The target is a DUF6879 domain-containing protein.

Target sequence: MPLVPFEEITHLFAEFEHTAFRLETRRGYATDRAGERFQAFQRGFDPRPEPEHPWNVNVRDKAGQGAHFSRIRIVDEPPTDGQLFLIATAAGNVAAGEDIRVISRAVADSVGLPDYDFWLFDSRVLVRMHIDDTDTTTGVEVIEDPAAVLAACRARDTSWALAVPTAQVWAQVRPPV

Starting minibinder: MKLTRRQKAALARRSIAEFYKARKQYAEVIERTGDPKDPEAERLARLMKFYGKIIADEYEGYA

The predicted pose of the binder on its target:
């Protein structure tokens, strides 16, 4: 399967009909580390929600159509700084309409979840994210092969059954004031 | 020259609008011609790539 740039699939976030599911497997993401919210978070400031960000506008639009965004985030024990940031920011995404849950790395490994990030659209189009050793997405692979799609569906269902809402994790790991 | 957050947001919104305009026009050209190598289809594909990159840059920190 050829790798294509991420911009080739961004239309899917608007055009999917029913469900968009993401598995997140990294210890952190380069785009997060480059951002002002992450840097303020490292100085002790809670990340501000960005309700008018184009992503969140799209999520609300899709939710208004009856479609659903969901994610499972695999998190190390203890969470890395990048993972802690994602746990802290999830409330803003959830307010827009996403359902984001957490599973520990130990549990994810015990049930054989994939070690790569993906988006799965309408249980039909699998987009594998290719992320390099600097945590930068270098390309995506669009996969419609039924066996690969079914395996991603099973990973989604298995992880969802074991995951906990992000707010529950944030309450446990939030640094004391 | 660096853009303010408000200016970046406005650019992103304009780029989203322009992307979907070009995507709609591309679909209309393909419906009419059946030919992705039609000169107008190729122009619209370049516009979609240009604006799509700006959208992707905004989404990558969220997606």
């Amino acid at each position: 399967m050829p790798l294509v740039p991420f911009e080739e699939i961004t239309h899917l976030f608007a055009e999917f009909e029913h469900t968009a599911f993401r598995l997140e497997t990294r210890r952190g993401y380069a785009t997060d580390r480059a951002g002002e919210r992450f840097q303020a978070f490292q100085r002790g400031f809670d990340p501000r929600p960005e309700p008018e960000h184009p992503w969140n506008v799209n999520v609300r639009d899709k939710a208004g159509q009856g479609a659903h965004f969901s994610r499972i985030r695999i998190v190390d024990e203890p969470p890395t700084d990048g993972q802690l940031f994602l746990i802290a920011t999830a409330a803003g995404n959830v307010a827009a309409g996403e359902d984001i849950r957490v599973i520990s790395r130990a549990v994810a490994d015990s049930v054989g979840l994939p070690d790569y990030d993906f988006w799965l659209f309408d249980s039909r189009v699998l987009v594998r994210m290719h992320i390099d050793d600097t945590d930068t997405t270098t390309g995506v692979e669009v996969i419609e092969d039924p066996a690969a799609v079914l395996a991603a569906c099973r990973a989604r269902d298995t992880s969802w059954a074991l995951a906990v809402p992000t707010a529950q994790v944030w309450a446990q790991v939030r640094p004391p004031v | 020259m660096k853009l303010t957050r408000r200016q970046k947001a406005a650019l992103a919104r304009r780029s989203i609008a322009e992307f979907y305009k070009a995507r709609k026009q591309y679909a209309e050209v393909i419906e009419r011609t059946g030919d992705p190598k039609d000169p107008e289809a190729e122009r619209l594909a370049r516009l979609m790539k240009f604006y799509g990159k700006i959208i992707a840059d905004e989404y990558e920190g969220y997606a």

Every structure and outcome below reflects how a prediction model sees the interface, and none is a laboratory measurement.

What does Y62T do in the binder's C-terminal loop? The mutant is far inferior by the score to its parent, the best design so far, which here is the starting sequence. Binder Y62 hydrogen bonds to target R37 and E50, rests against H53 and W55, and makes a backbone hydrogen bond with R71. Threonine is probably too short to span that site, although the mutant cannot be placed reliably enough to tell.

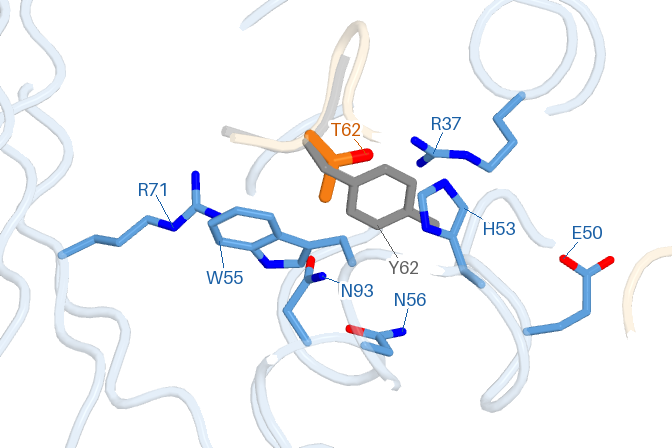
Y62T near target R37, E50, H53, W55 and R71, with the old side chain in gray, the new one in orange and target residues in blue. Throughout, dashed lines are the polar contacts of just the one model drawn; the text follows the consensus of the predictions, so the two can differ.

How does A12F fare in the first helix? It underperforms in silico. Both the alanine and the much larger phenylalanine touch target P54. Elsewhere, binder Y59 leaves P54 and gains a hydrogen bond to target N58, so the added bulk may disturb how the second helix sits.

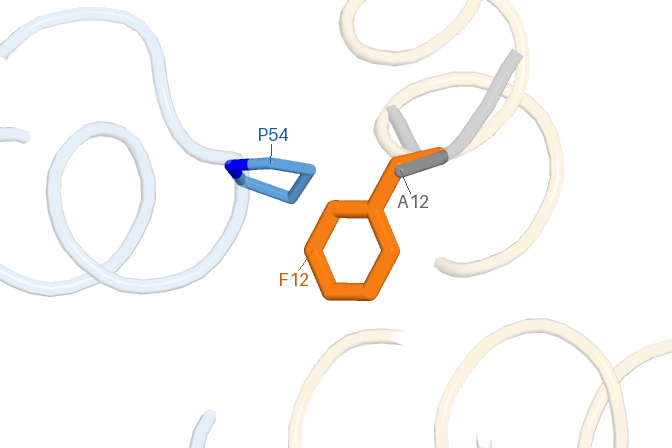
A12F beside target P54, with the old binder laid onto the new pose.

What about R23V, farther along that helix? This mutant underperforms the parent by a wide margin in silico. Binder R23 lies against target H11 and E15 and forms a salt bridge with the latter. Valine has neither the charge nor the reach for that pairing, which is a plausible cause, but the prediction settles on no dependable arrangement.

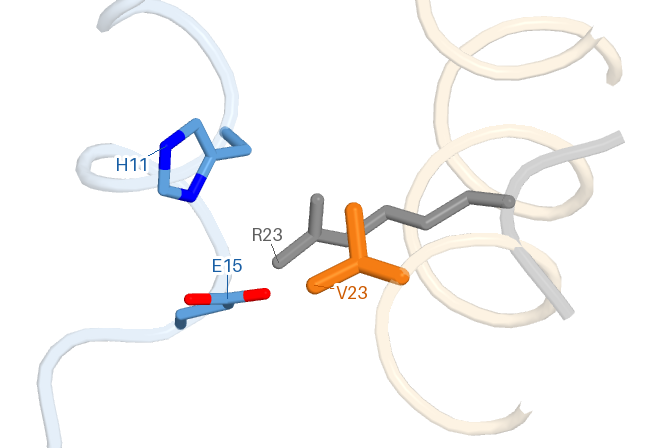
R23V with target H11 and E15.

How does the binder's C-terminal residue respond to A63L? The result is inferior by the score. Binder A63 nestles among target F6, F13 and W55, with backbone hydrogen bonds to R22, R71 and W119. Leucine suits aromatic neighbors chemically, but it may not fit while those bonds hold. The mutant's placement is uncertain, so crowding remains an inference.

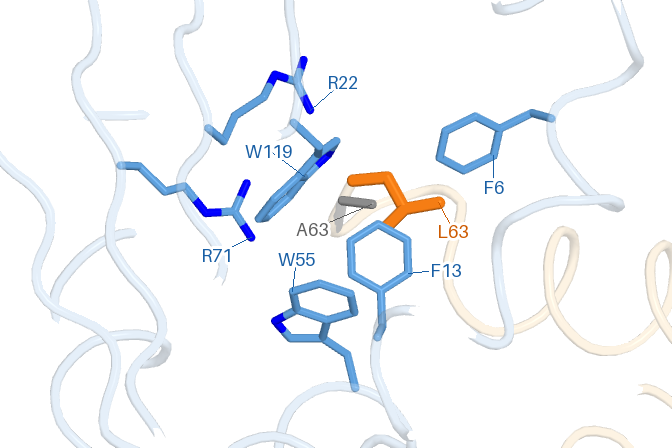
A63L among target F6, F13, R22, W55, R71 and W119.

What happens with E60I, in the loop after the second helix? It outperforms the starting design in silico and becomes the parent. The glutamate touches only target T31, whereas isoleucine also reaches F6 and T137. A branched hydrocarbon seems a better match for that aromatic ring and the threonine methyl groups, and removing a negative charge near target E7 may help too.

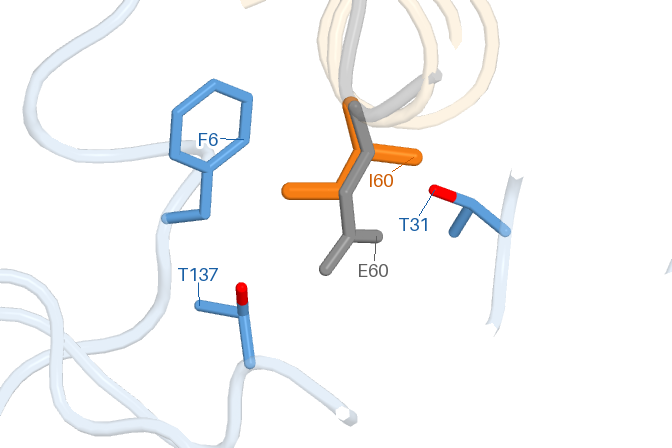
E60I with target F6, T31 and T137.

Where does Y62R land against this parent? By the score, it is far inferior. Arginine keeps the contacts with target H53, W55 and R71 and forms a salt bridge with E50, but it also brings a positive charge close to target R37. Next door, binder A63 loses its backbone hydrogen bonds to target R71 and W119. Repulsion and a loosened terminus probably outweigh the new ion pair.

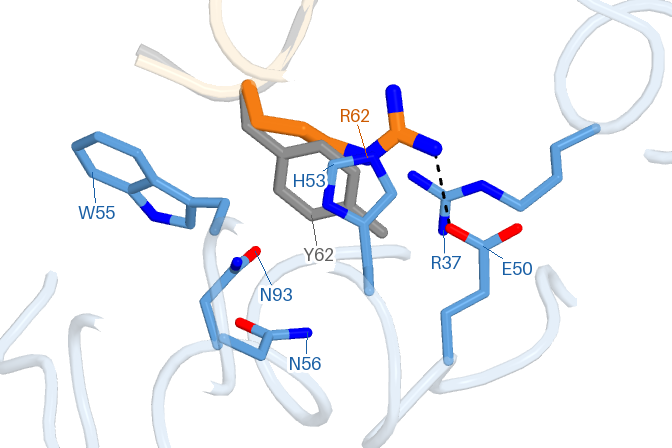
Y62R near target R37, E50, H53 and W55.

What comes of I60L, a swap between isomers? It underperforms heavily in silico. Leucine meets the same target residues as isoleucine: F6, T31 and T137. Binder A63 loses its backbone hydrogen bond to target R71, while binder R13 gains a hydrogen bond to the backbone of target E52. The different branching may matter, but the contacts do not explain so large a drop.

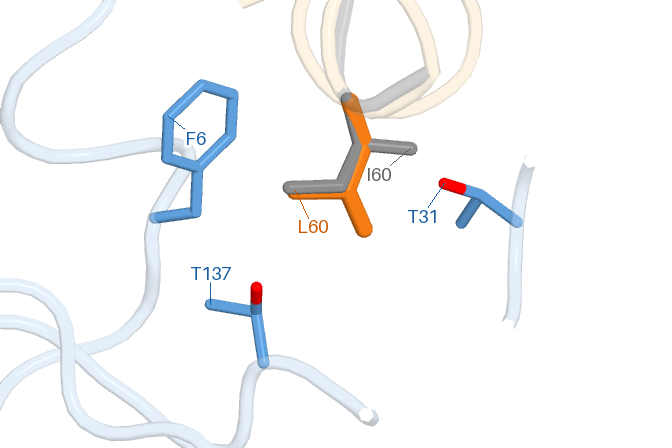
I60L against target F6, T31 and T137.

And I60F, which puts a ring at the same position? The mutant is far inferior by the score. It yields no trustworthy model of the complex to set beside isoleucine's fit against target F6, T31 and T137. A broad, rigid ring may simply be the wrong shape for that spot.

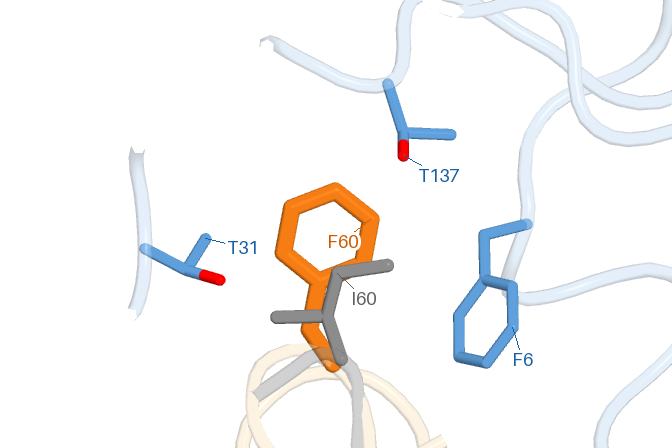
I60F alongside target F6, T31 and T137.

Back on the first helix, what does Y20T change? It scores about level with the parent, which stays in place. The tyrosine lies across target H11, A14 and E15, while threonine touches only E15 and hydrogen bonds to it. Binder R23 loses its hydrogen bond to target H11, but binder R5 and R6 pick up target E52, and binder A9 meets V57. The gains and losses may roughly cancel.

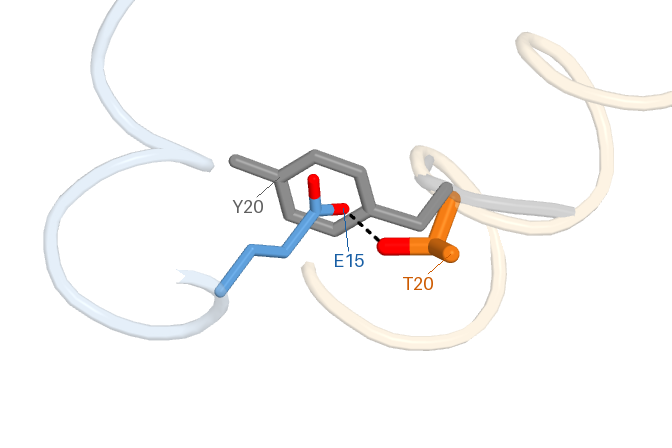
Y20T beside target E15, with the old binder laid onto the new pose.

How does I60R compare? It comes out about even in silico, and I60 is retained. Arginine still touches target F6, gives up T137, and makes a salt bridge with E7 and a backbone hydrogen bond with T31. Its flexible stem and charged tip appear to offer another way to occupy this site, even though binder A63 loses its backbone bond to target R71.

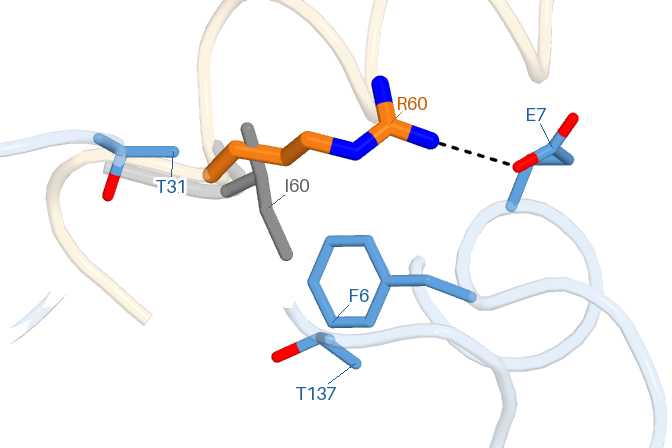
I60R with target F6, E7, T31 and T137.

What is the effect of F19L in the first helix? The mutant is superior by the score, so the parent is now F19L/E60I. Leucine leans on target H11 just as phenylalanine does, and the differences lie elsewhere. Binder I55 replaces Y59 against target T10 and binder E58 reaches P54, while binder Y20 leaves H11 and binder A63 loses its bond to R71. The smaller side chain may let the helices settle more favorably.

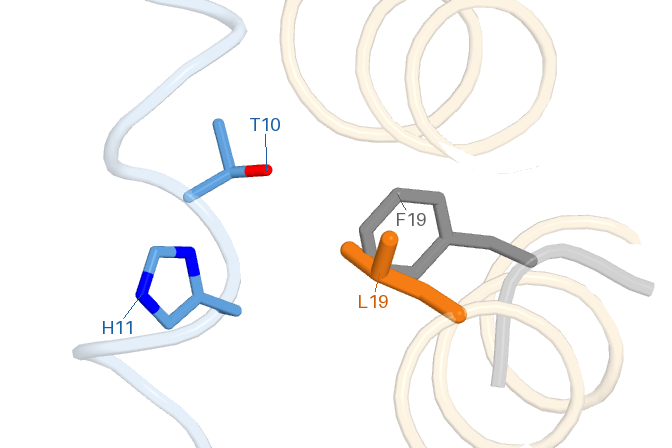
F19L near target T10 and H11.

How does A56K play out in the second helix? The score hardly moves, and the edit is not kept. Lysine, like alanine, sits against target F6 and E7, and it forms no salt bridge with that glutamate. Binder R5 gains one with target E50, but binder E58 loses its backbone hydrogen bond to target H53, among other shifts. There seems to be room for a longer side chain without any net reward.

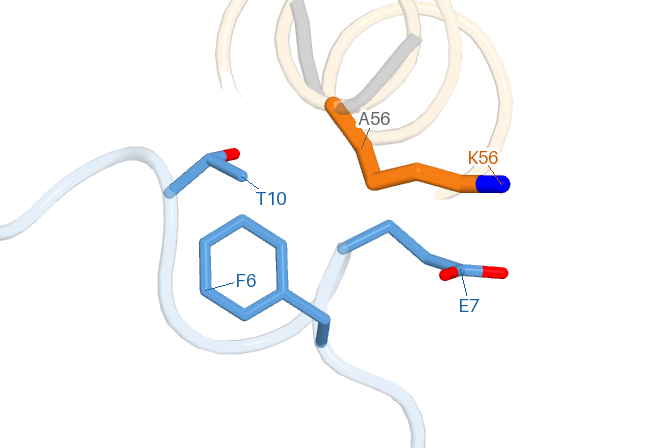
A56K beside target F6, E7 and T10.

What does Y62H, an exchange of one aromatic ring for another, produce? In silico it underperforms the parent severely. Histidine is shorter than tyrosine and lacks its hydroxyl, so it may be unable to reach polar partners such as target R37 and E50 while lying against H53 and W55. The mutant's modelled position is too doubtful to confirm this.

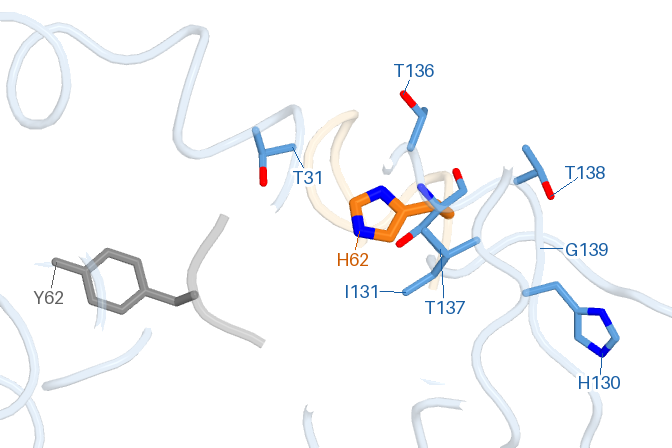
Y62H laid onto the earlier design's pose, with target T31, H130, I131 and T136 through G139 drawn.

How about Y20W on the first helix? Mutant and parent are roughly tied by the score, so tyrosine stays. Either ring touches only target E15, and the larger one finds no new partner. Together with Y20T, this suggests that size matters little at binder position 20.

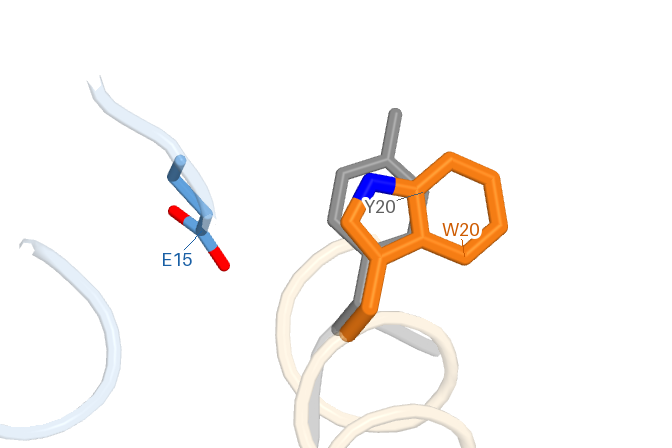
Y20W next to target E15.

What follows from E58L, at the end of the second helix? It outperforms the parent by a large margin in silico and is carried forward, giving F19L/E58L/E60I. Leucine keeps the glutamate's backbone hydrogen bond to target H53 and its contact with P54. A nonpolar side chain is probably a better neighbor for the proline ring, and it removes a negative charge near the target loop bearing E50 and E52. The first helix also adjusts: binder K8 takes over from A12 at target P54, and binder A9 and I16 meet target V57 and A14, respectively. The gain comes despite binder Y59 and I60 both losing touch with target F6.

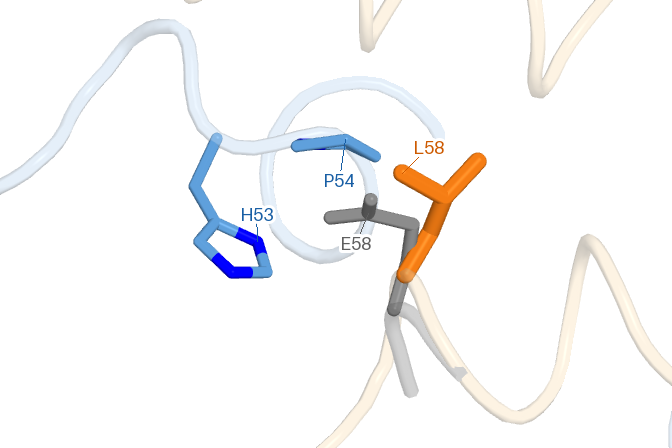
E58L with target H53 and P54.

Near the binder's N-terminus, what does R5K do? It performs much like the parent in silico and is not adopted. Lysine preserves arginine's salt bridge with target E50 and its contact with E52, though it no longer touches H53. Positive charge seems to count for more beside this acidic loop than which residue supplies it.

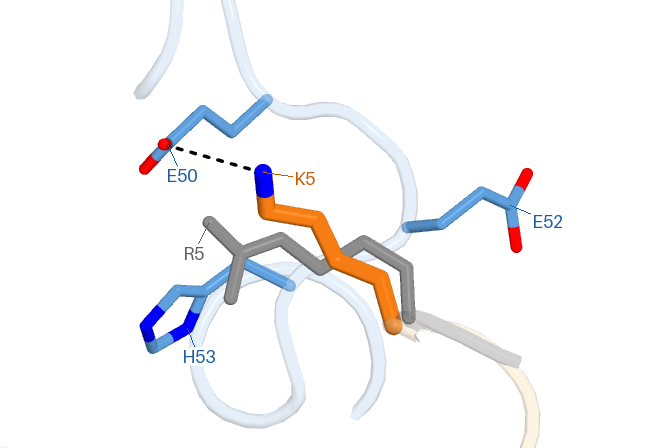
R5K near target E50, E52 and H53.

How does Y62Q turn out? It is about equal by the score, and the parent keeps its tyrosine. Glutamine holds on to target H53 and W55 and the backbone hydrogen bond with R71. It gives up the hydrogen bonds to target R37 and E50 but makes one to N93, which tyrosine only touches. An uncharged, flexible side chain that finds its own polar partner can apparently stand in for the ring, at least in this parent.

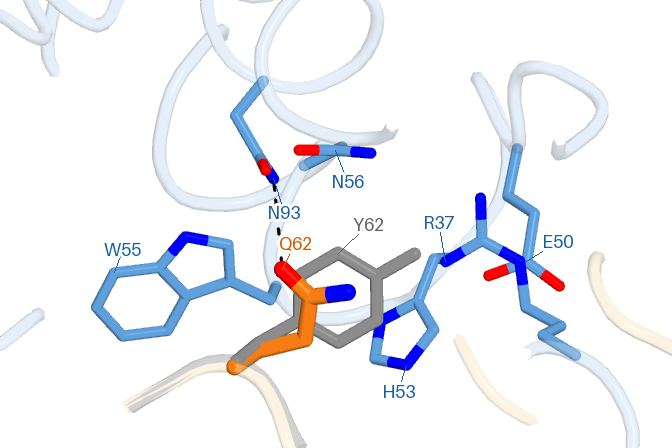
Y62Q among target R37, E50, H53, W55, N56 and N93.

The best design overall is F19L/E58L/E60I, which is far superior to the start by the score and has a confidently predicted interface.

Its sequence: MKLTRRQKAALARRSIAELYKARKQYAEVIERTGDPKDPEAERLARLMKFYGKIIADLYIGYA

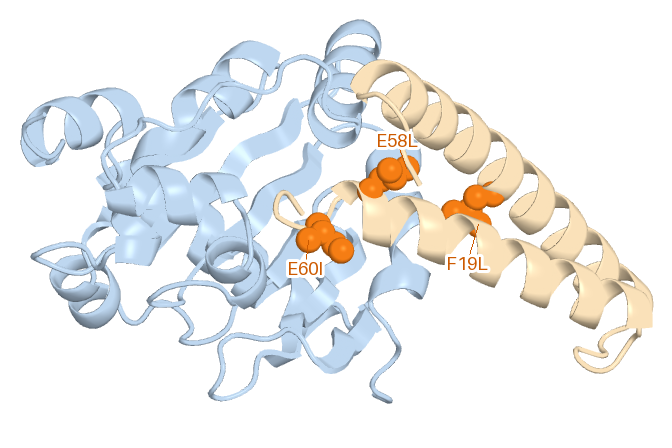
The final complex, with the target in pale blue, the binder in pale orange and the side chains of F19L/E58L/E60I as orange spheres.

For this target, the predictions favor a binder whose C-terminal end fits closely against the aromatic patch of target F6, F13 and W55. Binder Y59, Y62 and A63 cover that patch, with backbone hydrogen bonds securing the tail. Position 63 does better with alanine than with the bulkier leucine. Position 62 takes tyrosine or glutamine, both uncharged and able to reach a hydrogen bond partner, while threonine, histidine and arginine fare far worse. Position 58 strongly favors leucine over glutamate beside target P54. Position 60 accepts isoleucine or arginine, but leucine and phenylalanine are best avoided, so hydrophobicity alone is a poor guide there.

Along the binder's first helix, the predictions favor arginine over valine at 23, opposite target E15, and accept either arginine or lysine at 5, opposite target E50. Position 20 tolerates small and large side chains, as does 56 on the second helix. Phenylalanine is best avoided at 12 and 19, where alanine near target P54 and leucine against target H11 give the better computed results.